The target is a TonB-dependent receptor from Kordia, possibly just one domain of it.

Target sequence: MKKGILYCVTLFLLTACAKKVVRCALIGENMNPKKLQSVVTINENRLIADTTVVNVSGKVLGSYIHDGNDTITDILEYANVAFTNLKTQEVLGTTSKVDGLYNIFIPAATYNIEFQFIGYNRVIIENVKLDTSEIVNLSANLGQGIGKEYFEIRKHRANRELIRKTN

Starting binder: SEEIEKLLEILSLIDSKLSESEREEKFREFFKVYKELKESDPEAANQLLQQLYWILRRQGFSEEEIEEIYEKQFKEVSQ

Computed backbone of the complex, before any changes:
Amino acid sequence: MKKGILYCVTLFLLTACAKKVVRCALIGENMNPKKLQSVVTINENRLIADTTVVNVSGKVLGSYIHDGNDTITDILEYANVAFTNLKTQEVLGTTSKVDGLYNIFIPAATYNIEFQFIGYNRVIIENVKLDTSEIVNLSANLGQGIGKEYFEIRKHRANRELIRKTN
Amino acid sequence: SEEIEKLLEILSLIDSKLSESEREEKFREFFKVYKELKESDPEAANQLLQQLYWILRRQGFSEEEIEEIYEKQFKEVSQ
């Protein structure tokens, strides 16, 4: 009786993992699917803080073309968000939750930032300077594909903008 | 907060080159500060714990291995 209950709980956990695998397989079934460009947004607000910690948050979505011309956008749970410190080469990261949201605490530094989920283009944002006086929202809608997309932040007048880099 | 800064410092020192004893010492340091943070800011504490999890998975630890580490450390730093 006790062993039977344990096995049932284990089966439910495996079912949840299988659903994730099935979703990824469906996205990848179209050999050389239409390559969708990813969209990255950044919003920053300056705060006065006496810490060396930056809080970065955002939402991770994925978009693909369904039969015909329709673009479908899904929330991506367990999307990988990685921050590589350009001075030390140390990597910190987190994953998105069931609602596609992620949150991370990192030291103030300059980073390369990567969004990754199987079946979608990898998004790499280079040379992102993150200061302790900022609240950062960095969100991505990953386009269907198997490529890498490079972005950088440049100051334009007084604001930061995300600029897609050429391949 | 000072606890978040300390936890991030400890995370930066947990790398794949550590010996088993060095890594165990870093875990003890992490969880001591984590317990303090959990009392004042449980959401931040949970996030830093997820960041440790992420690092350990990247280093090749299985989910089961990480759960064992967490359970051991919670018992040792209970106050």
């Amino acid at each position: 009786m006790k062993k039977g209950i344990l096995y049932c709980v284990t089966l439910f956990l495996l079912t949840a993992c299988a659903k994730k695998v099935v979703r990824c397989a469906l996205i990848g079934e179209n050999m050389n699917p239409k390559k969708l460009q990813s969209v990255v947004t950044i919003n920053e607000n300056r705060l006065i803080a006496d810490t060396t910690v930056v809080n970065v948050s955002g939402k991770v979505l994925g978009s693909y073309i369904h039969d015909g011309n329709d673009t479908i956008t899904d929330i991506l749970e367990y999307a990988n968000v990685a921050f590589t410190n350009l001075k030390t080469q140390e990597v910190l990261g987190t994953t998105s939750k069931v609602d596609g949201l992620y949150n991370i605490f990192i030291p103030a530094a300059t980073y390369n930032i990567e969004f990754q989920f199987i079946g979608y283009n990898r998004v790499i944002i280079e040379n992102v300077k993150l200061d302790t006086s900022e609240i950062v929202n960095l969100s991505a809608n990953l386009g269907q594909g198997i490529g890498k997309e490079y972005f950088e932040i440049r100051k334009h007048r007084a604001n930061r903008e995300l600029i897609r880099k050429t391949n | 907060s000072e606890e978040i800064e300390k936890l991030l410092e400890i995370l930066s020192l947990i790398d794949s080159k550590l010996s088993e004893s060095e890594r165990e010492e870093k875990f003890r340091e992490f969880f001591k500060v984590y317990k303090e943070l959990k009392e004042s800011d449980p959401e931040a504490a949970n996030q830093l714990l997820q960041q440790l999890y992420w690092i350990l998975r990247r280093q090749g630890f299985s989910e089961e291995e990480i759960e064992e580490i967490y359970e051991k450390q919670f018992k040792e730093v209970s106050q």

All structures and binding effects here are computational predictions, not experimental measurements.

## Mutant 1: helices 1 and 3

With L8M/I55M, predicted binding is reduced. In binder helix 1, L8 rests against target V53, F105 and I106; methionine keeps these contacts and also reaches P107. In helix 3, I55 grazes target V91 and L92, whereas M55 finds no lasting partner. Flexible methionines may fit less snugly than branched side chains, but either replacement could be responsible. The starting design remains the running best.

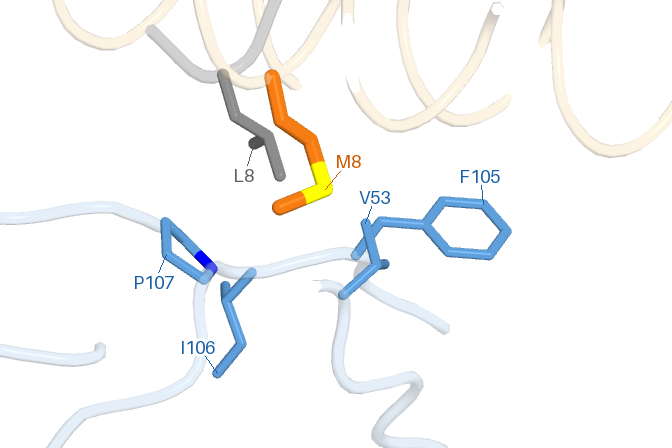
L8M beside target V53, F105, I106 and P107, with the old side chain gray, the new one orange and target residues blue. Each close-up shows one of several predicted models, with close polar atoms joined by dashes; only those that persist from model to model count as bonds in the text.

## Mutant 2: position 53

Y53F is expected to be a stronger binder. This helix 3 position has no steady contact with the target, with or without the hydroxyl, and binder Q50 actually loses its hydrogen bonds to target T94 and T95. The contacts do not explain the gain. Y53F is carried forward in the new running best.

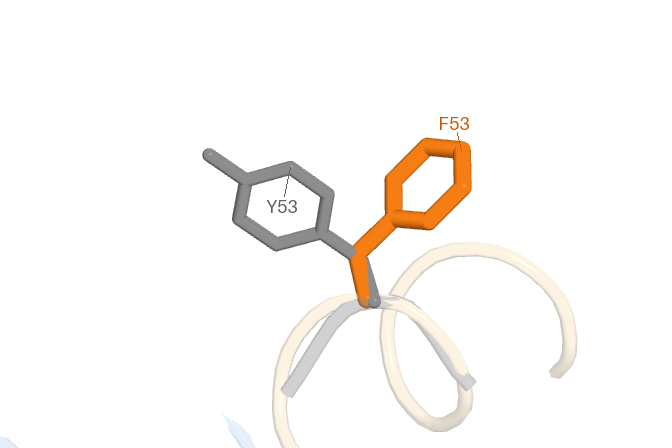
Binder replacement Y53F, with no target residue near enough to draw.

## Mutant 3: positions 12 and 47

S12F/Q47R ranks far lower than the running best. Binder S12 only brushes target E90, while Q47 hydrogen-bonds to the backbone of target N103 and lies against N103, I104 and F105. The mutant cannot be placed reliably on the target. Both new side chains are larger, so crowding at either site is plausible.

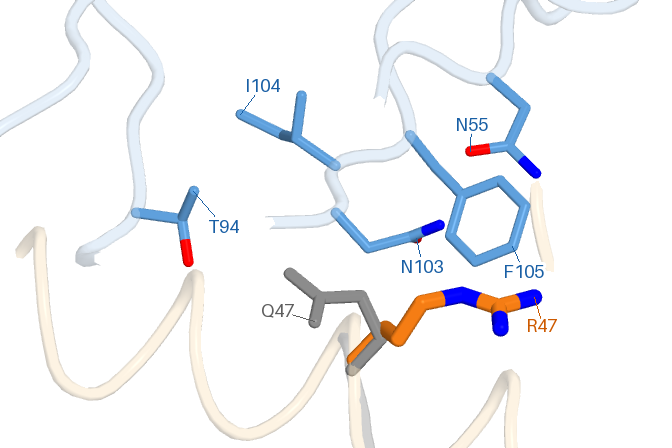
Q47R laid onto the earlier pose, near target N55, T94, N103, I104 and F105.

## Mutant 4: position 54

The modelled interface deteriorates sharply with W54F. The helix 3 tryptophan spreads over target N80, A82 and the strand from V91 to T94, hydrogen-bonding to N80 and the T94 backbone. Phenylalanine loses both bonds and its contact with N80 and V91. The indole's breadth and its NH donor probably both matter.

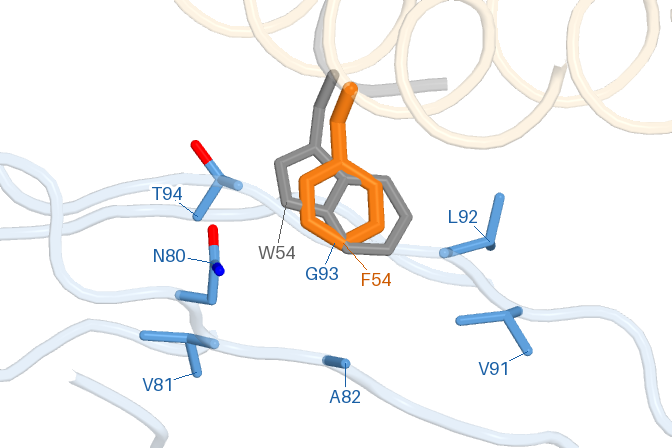
W54F against target N80, V81, A82 and V91 to T94.

## Mutant 5: positions 5 and 8

E5Q/L8Q is expected to be a much weaker binder. Binder E5 hydrogen-bonds to target T52 and touches V53, and L8 occupies the nonpolar patch of V53, F105 and I106. No trustworthy binding arrangement emerges for the mutant. A polar amide on that oily patch is a likely cost, though the lost charge at position 5 may contribute.

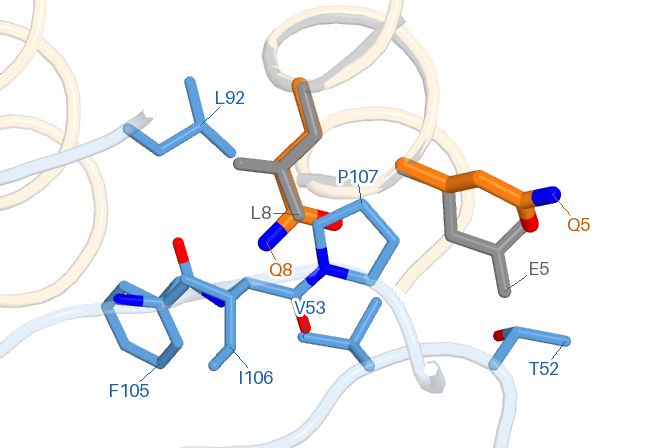
E5Q/L8Q laid onto the earlier pose, near target T52, V53, L92, F105, I106 and P107.

## Mutant 6: position 58

R58V is predicted to be very harmful. In helix 3, R58 leans on target V91; with valine, the binder's placement becomes uncertain. Valine is shorter, uncharged and less suited to a helix, any of which might matter. One lost contact alone hardly explains so large a drop.

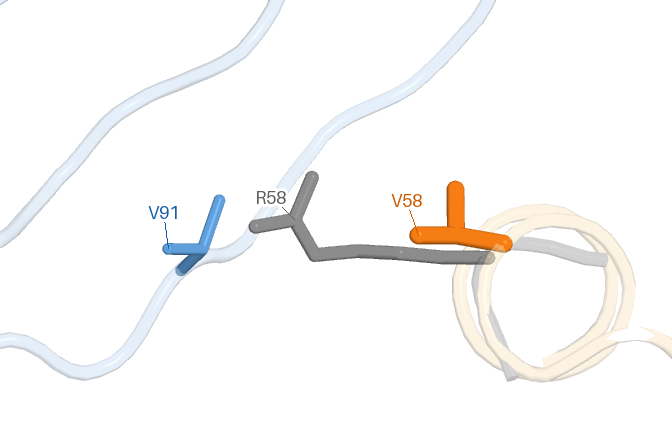
R58V laid onto the earlier pose, near target V91.

## Mutant 7: positions 12 and 44

Predicted binding is reduced for S12N/A44E. Binder N12 makes fuller contact with target E90 than serine does, and E44 in helix 3 touches target F105 as alanine does. No partner is lost at either site, but a carboxylate beside a nonpolar ring may be costly, and asparagine tends to weaken helices.

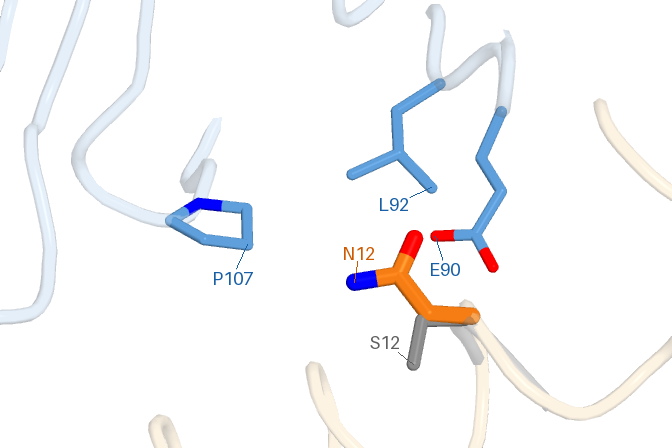
S12N near target E90, L92 and P107, with the old binder laid onto the new pose.

## Mutant 8: positions 8 and 44

L8F/A44E ranks far lower. Binder L8 and A44 both normally touch target F105, and with both replaced the model finds no dependable fit. Mutant 7 also carries A44E and suffers less, which hints that a rigid ring is too bulky for the leucine's site, although L8F is not tested alone.

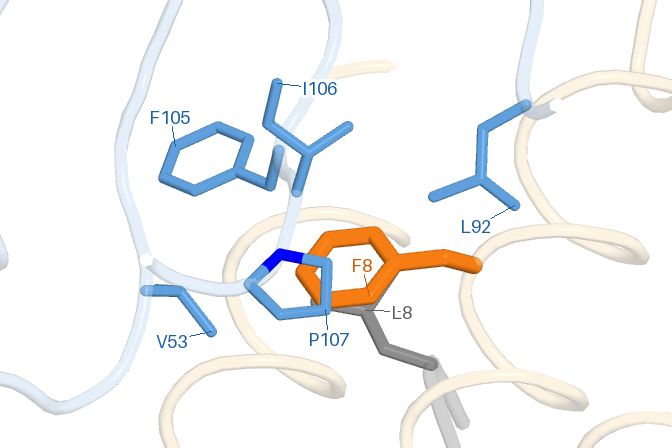
L8F beside target V53, L92, F105, I106 and P107.

## Mutant 9: positions 15 and 47

With D15Q/Q47N, the modelled interface improves. In helix 1, D15 has no steady partner, but the longer, neutral glutamine can donate a hydrogen bond and reaches the backbone of target V91. The shorter N47 gives up contact with target I104, still touches N103 and F105, and hydrogen-bonds to N103 in place of Q47's backbone bond. Binder S12 also gains a hydrogen bond to target E90.

The credit cannot be divided between the two replacements. Both join Y53F in the running best.

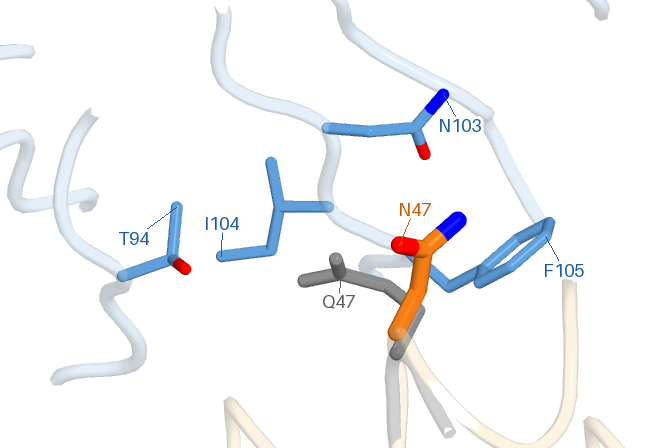
Q47N beside target T94, N103, I104 and F105.

## Mutant 10: positions 15 and 51

Q15M/Q51I is predicted to be strongly harmful. Binder Q15 hydrogen-bonds to the backbone of target V91, and Q51 in helix 3 does so to that of F105 while lying against I104 and F105. The mutant's position on the target is unresolved. Neither new side chain can form such bonds, which plausibly leaves these backbone groups without partners.

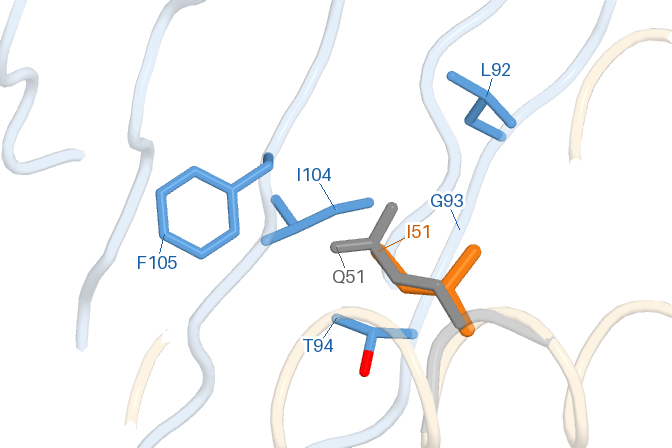
Q51I laid onto the earlier pose, near target L92, G93, T94, I104 and F105.

## Mutant 11: position 50

Q50R leaves predicted binding essentially unchanged. Binder Q50 only skims target T94, whereas arginine hydrogen-bonds to T95 and to the backbones of T95 and S96, and lies along K97. The cost of ordering a long side chain near a positive lysine may cancel the benefit. The running best keeps Q50.

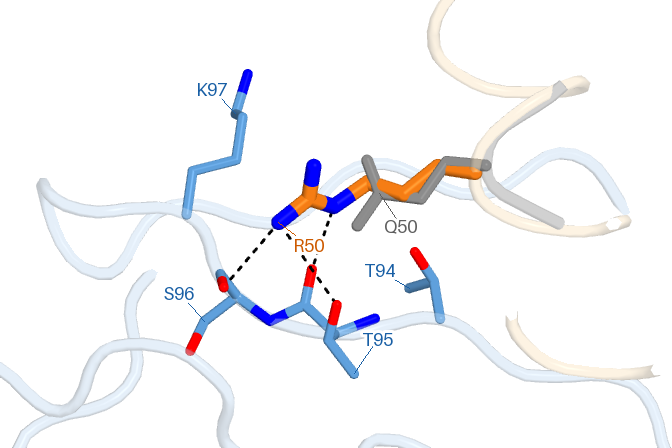
Q50R beside target T94, T95, S96 and K97.

## Mutant 12: position 44

A44R is expected to be a far weaker binder. Binder A44 sits against target F105, but R44 instead hydrogen-bonds to target N80 and T95, with the binder docked differently. A large, charged side chain probably cannot be accommodated beside F105 in the original arrangement.

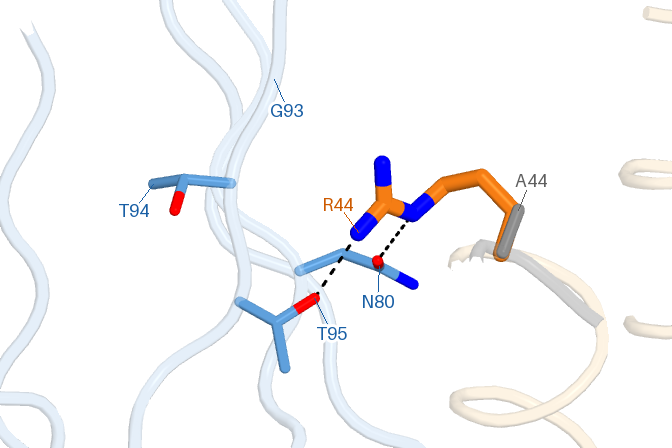
A44R near target N80, G93, T94 and T95, with the old binder laid onto the new pose.

## Mutant 13: positions 50 and 54

With Q50G/W54F, the modelled interface deteriorates greatly. Binder G50 makes glancing contact with target G93 rather than T94. F54 covers much the same surface as tryptophan but cannot hydrogen-bond to target N80. The binder shifts, and its E5 leaves target V53. Glycine may also loosen helix 3, compounding the lost bond.

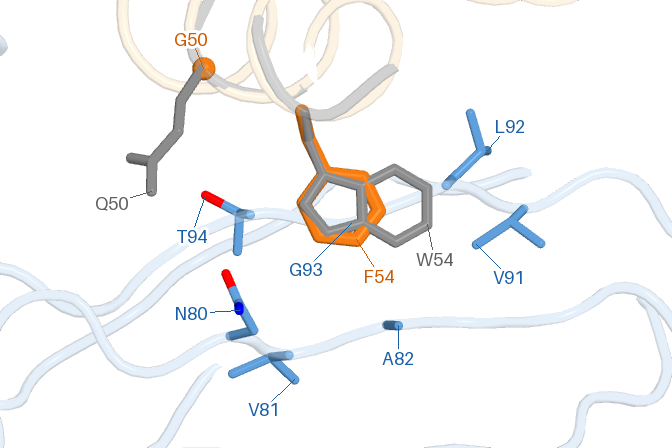
Q50G/W54F near target N80, V81, A82 and V91 to T94, with the old binder laid onto the new pose.

## Mutant 14: positions 4 and 5

Predicted binding is greatly reduced by I4T/E5Q. In helix 1, I4 spans target V53 and F105, but the smaller, more polar threonine touches only F105. Q5 preserves the glutamate's hydrogen bond to target T52 and contact with V53. The contacts point toward I4T, yet E5Q also appears in mutant 5 and cannot be cleared.

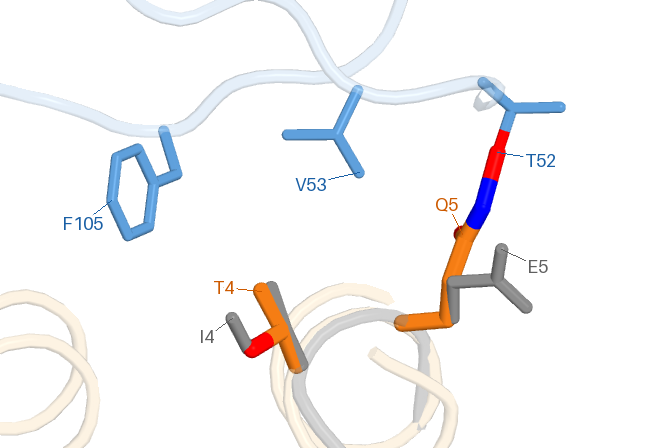
I4T/E5Q near target T52, V53 and F105, with the old binder laid onto the new pose.

## Mutant 15: position 54

W54Y ranks lower than the running best. Tyrosine touches target N80 and L92 to T94 but loses A82 and V91, and its hydroxyl does not restore the hydrogen bond to N80. Binder E5 also loses contact with target V53. A polar group on a smaller ring seems a poor substitute for the indole.

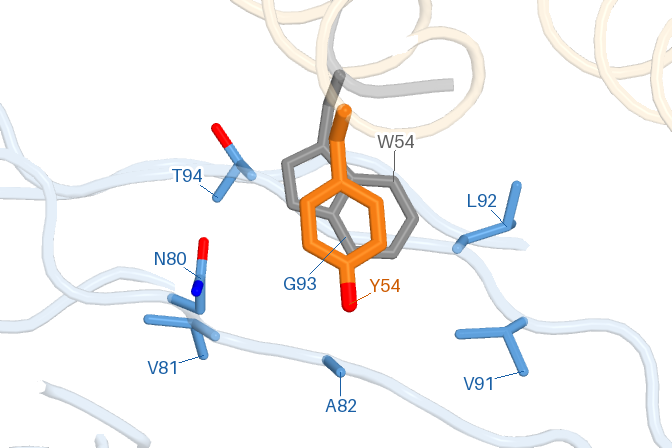
W54Y against target N80, V81, A82 and V91 to T94.

## Mutant 16: position 54

W54F, now alone on the running best containing D15Q/Q47N, is predicted to be harmful. The ring touches target N80 without hydrogen-bonding and loses V91. As the binder shifts, its E5 and L8 leave target V53, E5 settles against T52, and N47 trades packing on N103 for contact with I104 and a bond to the N103 backbone. The penalty is smaller than in mutant 13, suggesting that Q50G adds harm there.

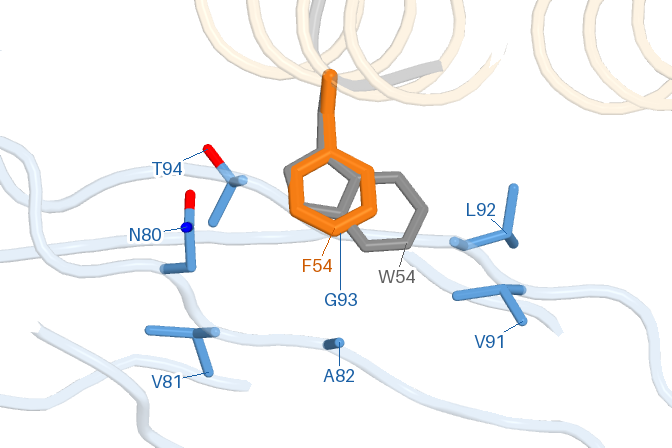
W54F near target N80, V81, A82 and V91 to T94, with the old binder laid onto the new pose.

## What the predictions favor

The overall best is mutant 9, carrying D15Q/Q47N/Y53F. It ranks far higher than the starting design, and its interface is predicted with confidence.

Final binder: SEEIEKLLEILSLIQSKLSESEREEKFREFFKVYKELKESDPEAANNLLQQLFWILRRQGFSEEEIEEIYEKQFKEVSQ

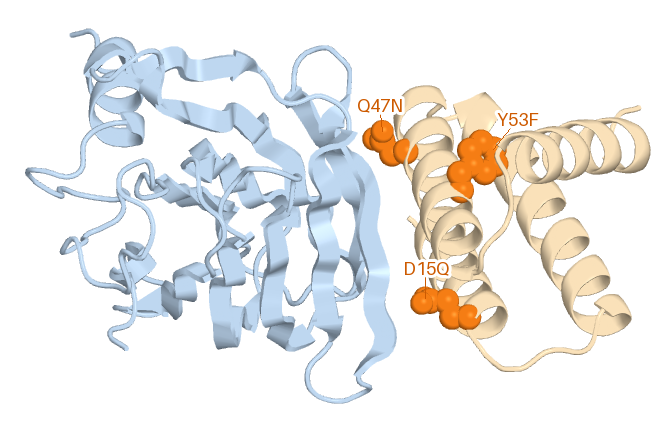
The final complex, with the target pale blue, the binder pale orange and side chains that differ from the start as orange spheres.

The predictions favor binder helices 1 and 3 lying across the target's strands. Around target V53, F105 and I106, they favor nonpolar side chains of fitting size: binder I4, L8, a small A44, and L48, which is never varied. Over target N80, A82 and V91 to T94, binder W54 outranks both smaller aromatics, apparently by combining a broad ring with a hydrogen bond to N80.

The favored polar contacts pair binder E5 with target T52, S12 with E90, N47 with N103, and Q15 and Q51 with the backbones of V91 and F105. Most of this evidence comes from paired replacements, so individual contributions are uncertain. Binder F53 is preferred to tyrosine and R58 to valine, although neither contacts the target steadily in the final model.

The predictions argue against bulk or charge at binder position 44, polar or aromatic side chains at 8, a smaller ring at 54, and removing the amides at 15 and 51 together. Extra hydrogen bonds alone, as at position 50, bring no predicted gain.